Interviewer: The target is a bacterial four helix bundle protein.

Target sequence: MSTFNDYRNLEVWQRAMGIAKEIYCLTKSFPPSELYGLTSQMRRATVSIPANIAEGWGRRYTAEFIRFLRQANGSRTELETHLLLSAKIGLSKQERIQPLLTELHILGKRLLRLERTLKQKKNS

Starting minibinder: SIKKLIRKFLKKGGKKAVKAIKKLFKELKDDSFDEITEKILVKALSAAYESPKASDRFADKLDKKIDSVESPEEFADAILDALDAVQVEMMFE

The two are predicted to dock like this:
């Protein structure tokens, strides 16, 4: 049986999972003093993005899916803030986080466009 | 035109469409259909290939958008919007 109509085939979910992988790679280099600081906060935020996408899909209702996509976007902007802070305080180099900032921006655009698609289906 | 050829190849469906699109992009140097756009289209077709129903719907939705595309960014958006729309439709089926 085809797996096409599975949350794992959503571009936004795949992109969020890729970002999460890179956040784990980045935060491996953070000093142990950040284990319960930015390391923990960034990993929690990045895991929350694909988790909310998947949960919204699993609810099988347009309004619920939109609600969870908005929660995913909230975690996206939280993660973006942590990334920027990590560079500002010297935990990361700007050049290292720039590709991640670009990916987060693209993800935000895709989340909004998916929400728009869901709203169009609801109204028609 | 290149849009017309893409349209024709989309109707083939599945692996045939993917092969034809890859060959077309390799032989063309059209700024409207850059390397990034090719990757997005091939990925979207590969995802839709798992279901003939999804493949047909994707081709139809992209076909309706392709004539208004004027840049690689607009093409990438059209491809991904079409894929999103198919996935949303099938989520409720």
């Amino acid at each position: 049986m085809s797996t096409f109509n599975d949350y794992r085939n959503l571009e936004v979910w795949q992109r969020a999972m890729g970002i999460a992988k890179e956040i784990y790679c980045l935060t491996k280099s953070f000093p142990p003093s950040e284990l319960y600081g930015l390391t923990s906060q960034m990993r929690r935020a990045t895991v929350s993005i694909p988790a909310n996408i998947a949960e919204g899909w699993g609810r099988r209702y347009t309004a619920e899916f939109i609600r969870f996509l908005r929660q995913a976007n909230g975690s996206r902007t939280e993660l973006e803030t942590h990334l920027l802070l990590s560079a500002k305080i010297g935990l990361s180099k700007q050049e290292r986080i720039q590709p991640l900032l670009t990916e987060l921006h693209i993800l935000g655009k895709r989340l909004l466009r998916l929400e728009r698609t869901l709203k169009q289906k609801k109204n028609s | 035109s290149i849009k017309k050829l893409i349209r024709k190849f989309l109707k083939k469906g599945g692996k045939k469409a993917v092969k034809a699109i890859k060959k077309l992009f390799k032989e063309l140097k059209d700024d409207s259909f850059d390397e990034i756009t090719e990757k997005i289209l091939v990925k979207a077709l590969s995802a839709a290939y798992e279901s003939p129903k999804a493949s047909d719907r994707f081709a139809d939705k992209l076909d309706k958008k392709i004539d208004s595309v004027e840049s690689p960014e607009e093409f990438a958006d059209a491809i991904l919007d079409a894929l999103d729309a198919v996935q949303v439709e099938m989520m409720f089926e």

Designer: All structures and binding outcomes here are computed predictions, not measurements.

Interviewer: Is the binder with Ala85Ile and Val86Tyr a poorer partner for the target than the starting design, our reference?

Designer: Yes, it is predicted to be far poorer. In the reference, Ala85 grazes target Thr117 and Val86 packs against target Phe4. The variant finds no reliable binding position. The larger side chains may crowd the interface, but neither can be blamed individually.

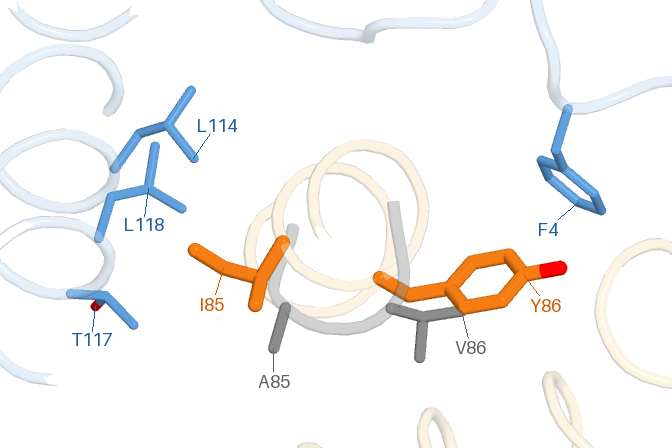
Ala85Ile and Val86Tyr near target Phe4 and Thr117, with old side chains gray, new ones orange and target residues blue. Here and below, any dashes link polar atoms that lie close in one sampled model; the description keeps to bonds found in a majority of the models.

Interviewer: Characterise the effect of Glu50Pro, Ala59Met and Gln87Val.

Designer: Unfavourable: predicted binding suffers. Pro50 touches target Thr3 but loses glutamate's hydrogen bond to it. Val87 reaches target Trp57, giving up Gln87's packing on target Phe4 and its hydrogen bond to the target's Asn9 backbone. Position 59 stays out of contact. Binder Asp81 and Asp84 also lose their salt bridges to target Arg110, so lost polar contacts may explain the decline.

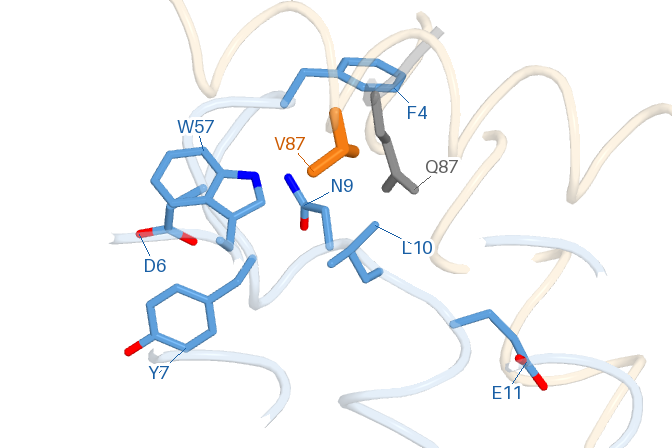
Gln87Val with target Phe4, Asn9, Leu10 and Trp57.

Interviewer: Does binding survive Asp81Glu and Met91Tyr intact?

Designer: Yes, it is predicted to be about the same. Glu81 keeps the salt bridge to target Arg113 but not to Arg110. Met91 lay against target Trp57 and Phe65; tyrosine leaves Phe65 and hydrogen-bonds to Arg60 and the Trp57 backbone. The binder shifts and loses its salt bridges to target Lys109. Gains and losses seem to cancel, and the reference stays.

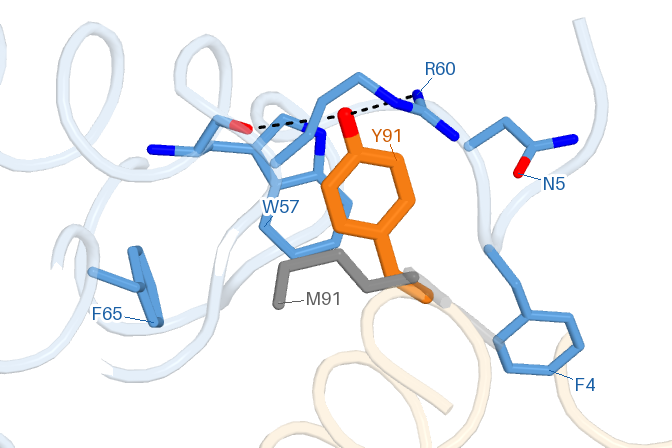
Met91Tyr with target Asn5, Trp57, Arg60 and Phe65.

Interviewer: True or false: the Ala48Trp and Ala54Leu variant would outperform the reference.

Designer: False, the predictions have them roughly tied. Trp48 packs on target Phe4, which alanine only brushed, and Leu54 keeps Ala54's contact with that ring. But binder Leu83 and Gln87 lose their hold on it, so the added bulk may just swap one partner for another.

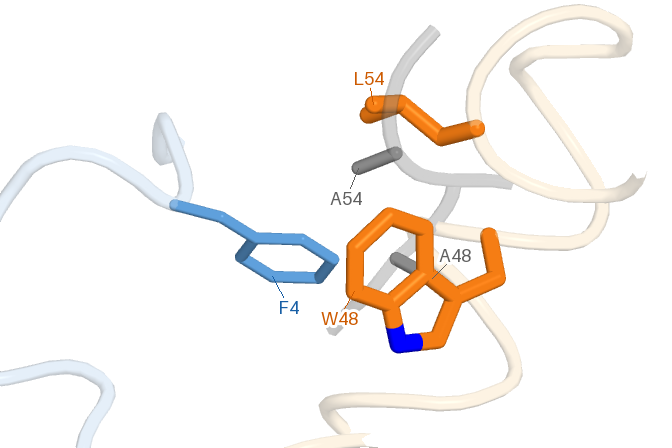
Ala48Trp and Ala54Leu beside target Phe4.

Interviewer: Verdict on Ile40Glu, Glu50Pro and Asp63Glu?

Designer: Predicted to be severely detrimental, with no dependable complex. Of these binder residues, only Glu50 had a steady contact, its hydrogen bond to target Thr3. Proline can disrupt a helix, yet the earlier Pro50 variant still docked, so the contacts leave this unexplained.

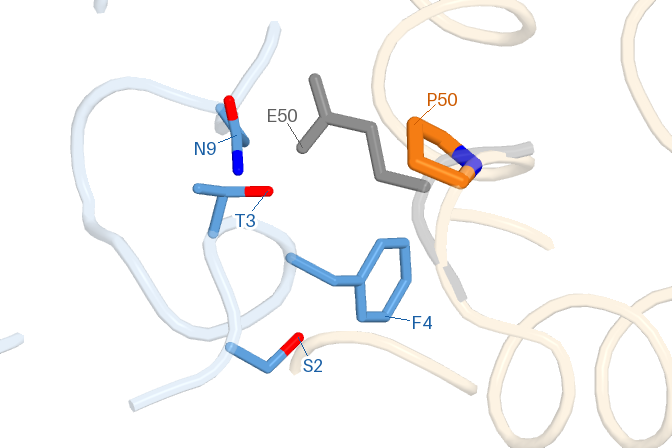
Glu50Pro near target Ser2, Thr3 and Phe4.

Interviewer: Are Ser51Asn, Leu80Asp and Asp81Glu likely to be harmful?

Designer: Yes, likely very harmful: no convincing complex is predicted. Ser51 only skimmed target Ser2, and Glu81 was tolerated in an earlier variant. I suspect position 80, where leucine packed on target Glu11 and Arg110. Aspartate would remove that nonpolar surface and put a negative charge beside Glu11.

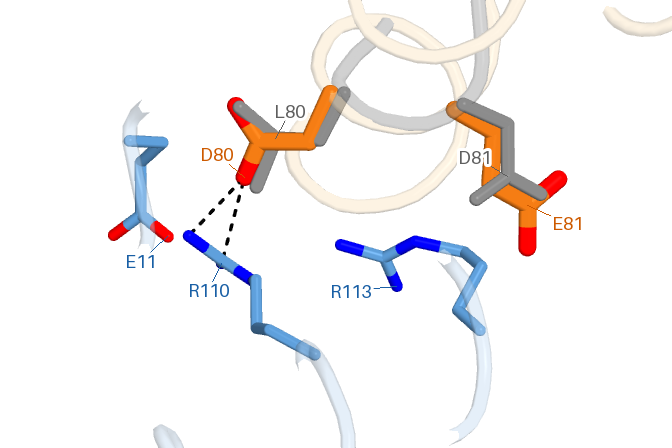
Leu80Asp and Asp81Glu near target Glu11, Arg110 and Arg113.

Interviewer: Is the Asp81Asn, Asp84Asn and Glu89Tyr variant a poorer binder than the reference?

Designer: Yes, far poorer in the prediction, with no settled placement. Both aspartates formed salt bridges with target Arg110, and Asp81 also with target Arg113. Asparagine has a similar shape but no charge, which plausibly explains the loss. Glu89 hardly reached target Lys121, though its mutation may contribute.

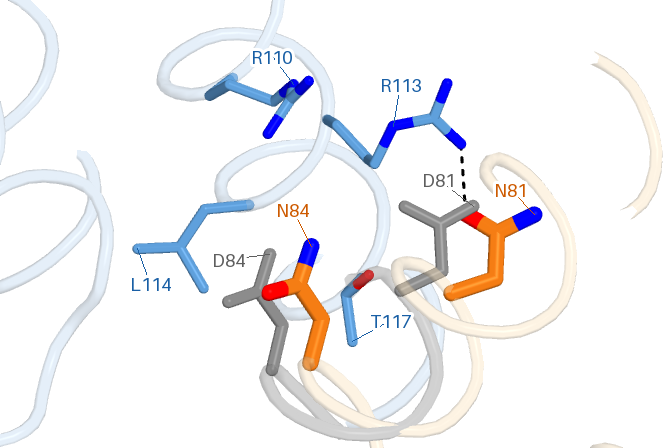
Asp81Asn and Asp84Asn near target Arg110, Arg113 and Leu114.

Interviewer: How would you characterise Glu50Gln, Asp77Leu and Val86Phe?

Designer: Strongly unfavourable in the model, which gives no trustworthy arrangement. Leucine cannot replace Asp77's salt bridges to target Lys109 and Arg113. Position 86 again puts a ring where valine fitted against target Phe4. Either could be responsible, and Glu50Gln also alters a hydrogen-bonding partner of target Thr3.

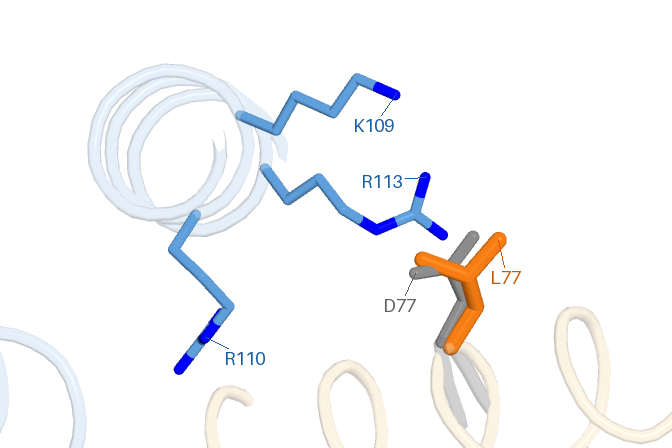
Asp77Leu near target Lys109, Arg110 and Arg113.

Interviewer: Does binding survive Asp34Thr, Ala44Gln and Leu80Phe?

Designer: Yes, and it is predicted to improve greatly. Positions 34 and 44 had no steady contacts. Now Thr34 hydrogen-bonds to target Glu103, which aspartate would tend to repel, while Gln44 reaches the target's Asn9 backbone and packs on its Glu11. Phe80 keeps leucine's contact with Glu11, though not those with target Arg110. Binder Ile36 also settles onto target Arg15, Gly18 and Glu103. The broader interface probably accounts for the gain, and all three mutations enter the new reference.

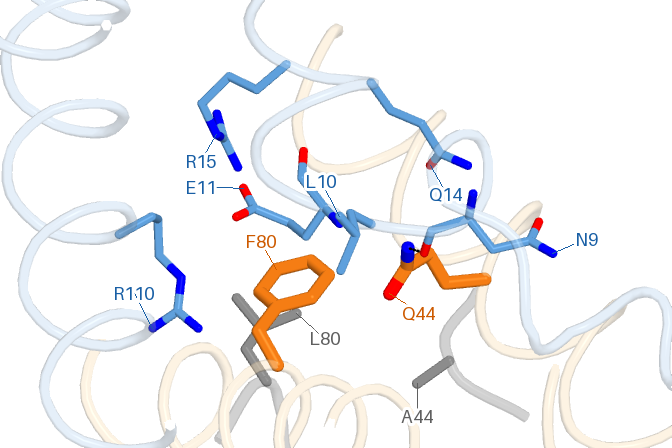
Leu80Phe and Ala44Gln with target Asn9, Glu11 and Arg110.

Interviewer: True or false: adding Ile36Leu and Ser51Asp would outperform that reference.

Designer: True, according to the prediction. Leu36 touches the same target residues as isoleucine. Where Ser51 scarcely met the target, Asp51 hydrogen-bonds to its Ser2 and Thr3 backbone and packs on its Phe4. A carboxylate is a good hydrogen-bond acceptor, making this the likelier source of the gain, though it is not tested alone. Both mutations are kept.

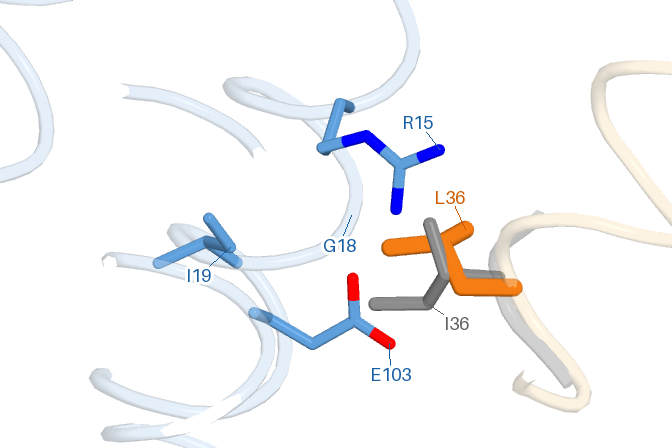
Ile36Leu with target Arg15, Gly18 and Glu103.

Interviewer: Your verdict on Glu35Pro and Ala48Leu?

Designer: Neutral, as modelled. Position 35 has no steady target contact either way. Leu48 packs on target Phe4, as alanine already does in this reference, while binder Ala47 loses touch with it. Neither mutation is kept.

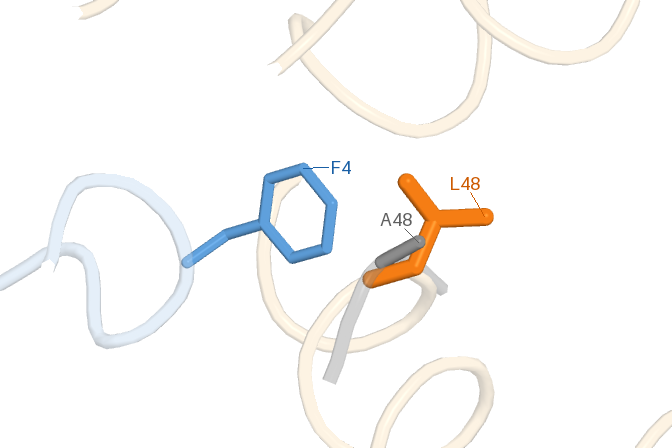
Ala48Leu beside target Phe4.

Interviewer: Are Asp77Gln and Phe92Leu likely to hurt binding?

Designer: Yes, the prediction is weaker binding. Gln77 still rests on target Arg113 but loses aspartate's salt bridges to Lys109, Arg110 and Arg113. Position 92 moves from target Thr62 to Lys121, and binder Asp84 comes close to the like-charged target Glu11. Losing the charge at 77 is a plausible cause.

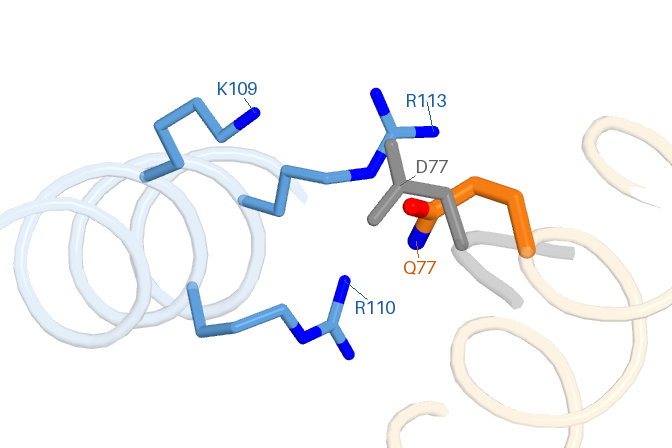
Asp77Gln with target Lys109, Arg110 and Arg113.

Interviewer: Do Lys43Arg and Met90Ile make a poorer binder?

Designer: No, a predicted equivalent, so the reference stands. Arg43 packs on target Gln14 as lysine did. Ile90 stays against target Asn5 without Met90's backbone hydrogen bond, apparently at little cost.

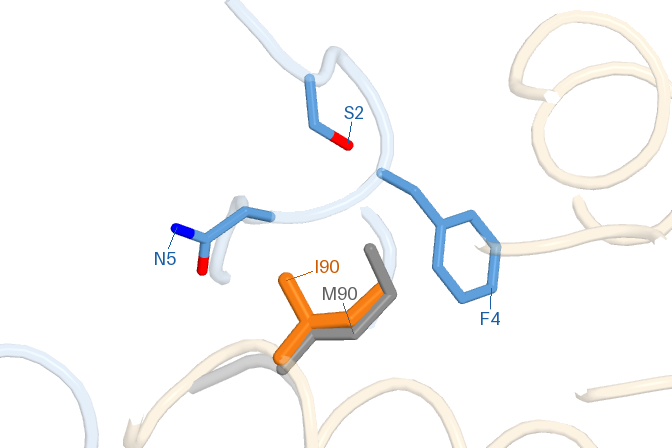
Met90Ile near target Phe4 and Asn5.

Interviewer: Characterise Ala48Leu together with Val69Ala.

Designer: Favourable: predicted binding improves, and this becomes the reference. Leu48 again takes over alanine's packing on target Phe4, and position 69 has no steady contact before or after. Binder Asp51 gains a hydrogen bond to the Phe4 backbone, while Asp77 loses its salt bridge to target Arg113. Since Leu48 gave only a tie alongside Pro35, it cannot take the credit alone, and the contacts do not fully explain the gain.

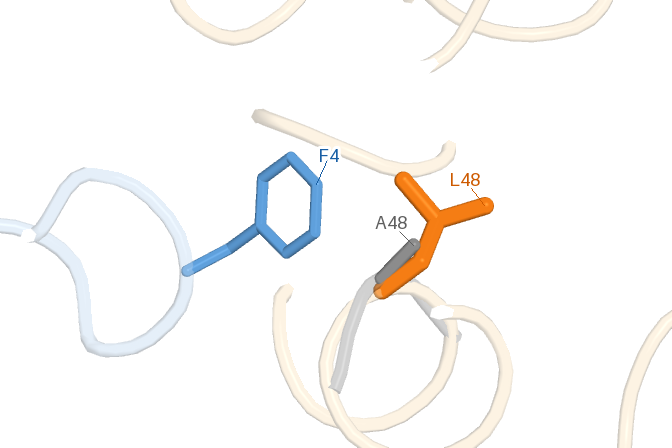
Ala48Leu against target Phe4.

Interviewer: Does binding come through Leu36Tyr and Lys43Leu intact?

Designer: No, it is expected to weaken. Tyr36 hydrogen-bonds to the target's Gly18 backbone and reaches its Ile19, but gives up leucine's packing on Arg15. Leu43 still touches target Gln14, and binder Gln87 loses a hydrogen bond to the target's Asp6 backbone. The ring may fit less well, or the lysine may be missed.

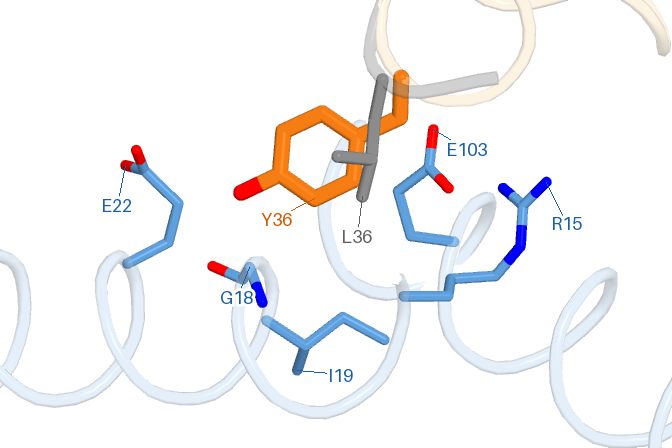
Leu36Tyr with target Arg15, Gly18, Ile19 and Glu103.

Interviewer: True or false: Gln44Asn, Leu48Glu and Glu50Leu would beat the reference.

Designer: False, the variant is predicted to fall far short. The shorter Asn44 bonds to target Gln14 instead of reaching Asn9 and Glu11. Glu48 leaves target Phe4, as one might expect of a charge beside a nonpolar ring. Leu50 packs on that ring, where glutamate only grazed target Thr3, but binder Asp51 loses its bonds to the Thr3 and Phe4 backbone. The grip on the target's N-terminal loop appears to loosen.

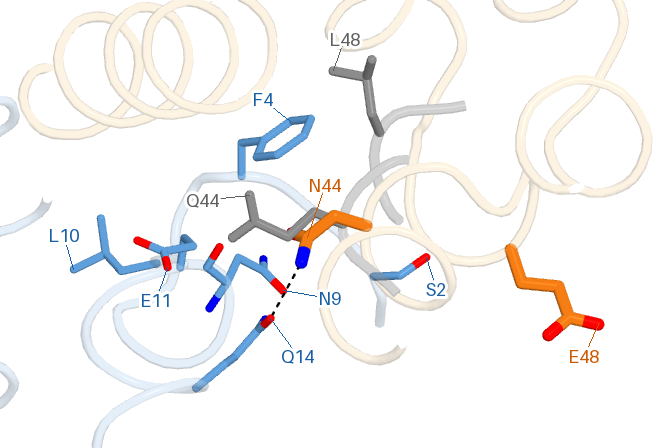
Gln44Asn and Leu48Glu near target Phe4, Asn9, Glu11 and Gln14.

Interviewer: Verdict on Leu5Ala, Ile40Glu and Phe92Leu?

Designer: Highly detrimental, by prediction. Ile40 now packs on target Glu11, Gln14 and Arg15; glutamate keeps only Gln14, perhaps repelled by Glu11. Leu92 trades phenylalanine's contacts with target Arg60 and Tyr61 for Thr62 and Lys121. Position 5 has no steady target contact, though shrinking it could affect the binder's fold.

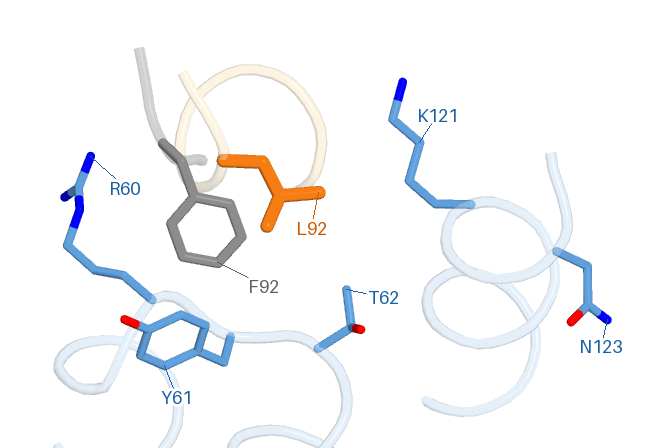
Phe92Leu with target Arg60, Tyr61, Thr62 and Lys121.

Interviewer: Are Ile40His and Asp77Tyr likely to be harmful?

Designer: Yes, the predicted loss is large. His40 hydrogen-bonds to the target's Asn9 backbone and stays on Glu11, but abandons isoleucine's packing on Gln14 and Arg15. Tyr77 lies on target Arg113 without aspartate's salt bridges to Lys109 and Arg110. Binder Thr34 also lets go of target Glu103. The new contacts seem a poor exchange.

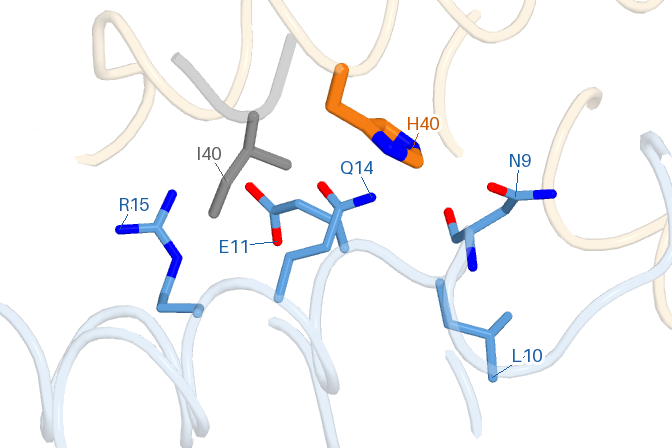
Ile40His with target Asn9, Glu11, Gln14 and Arg15.

Interviewer: Which design is best overall?

Designer: The one carrying Asp34Thr, Ile36Leu, Ala44Gln, Ala48Leu, Ser51Asp, Val69Ala and Leu80Phe. Its modelled interface is confident, and it is predicted to bind far better than the start.

Its sequence: SIKKLIRKFLKKGGKKAVKAIKKLFKELKDDSFTELTEKILVKQLSALYEDPKASDRFADKLDKKIDSAESPEEFADAIFDALDAVQVEMMFE

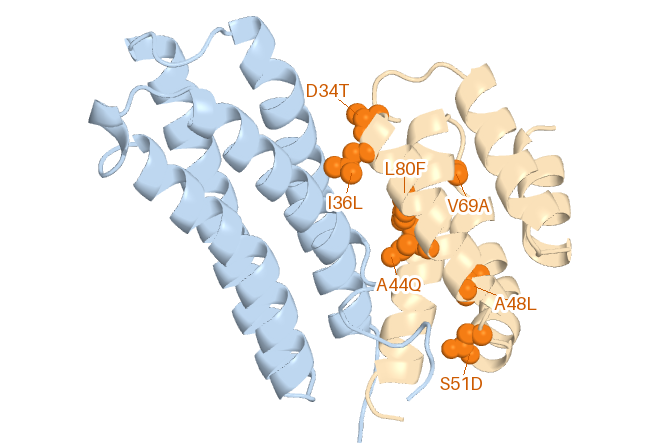
The final complex, with the target pale blue, the binder pale orange and side chains that differ from the start as orange spheres.

Interviewer: What does this target want from a binder?

Designer: The predictions favor acidic residues at binder positions 73, 77, 81 and 84, facing target Lys109, Arg110 and Arg113. Around target Phe4, they favor nonpolar side chains at 48, 54, 83 and 86, with Gln44, Asp51 and Gln87 hydrogen-bonding to that loop's backbone.

Along the target's stretch from Glu11 to Gly18, they favor binder Leu36, Ile40 and Phe80, with Thr34 bonding to target Glu103. At the binder's tail, Val88 packs on target Leu118, Met91 on Trp57 and Phe65, and Phe92 on Arg60 and Tyr61.

They argue against neutralising binder positions 77, 81 or 84, putting acids at 40, 48 or 80, placing rings at 36 or 86, or swapping Phe92 for leucine. Every variant combines mutations, so these preferences for individual positions remain inferences.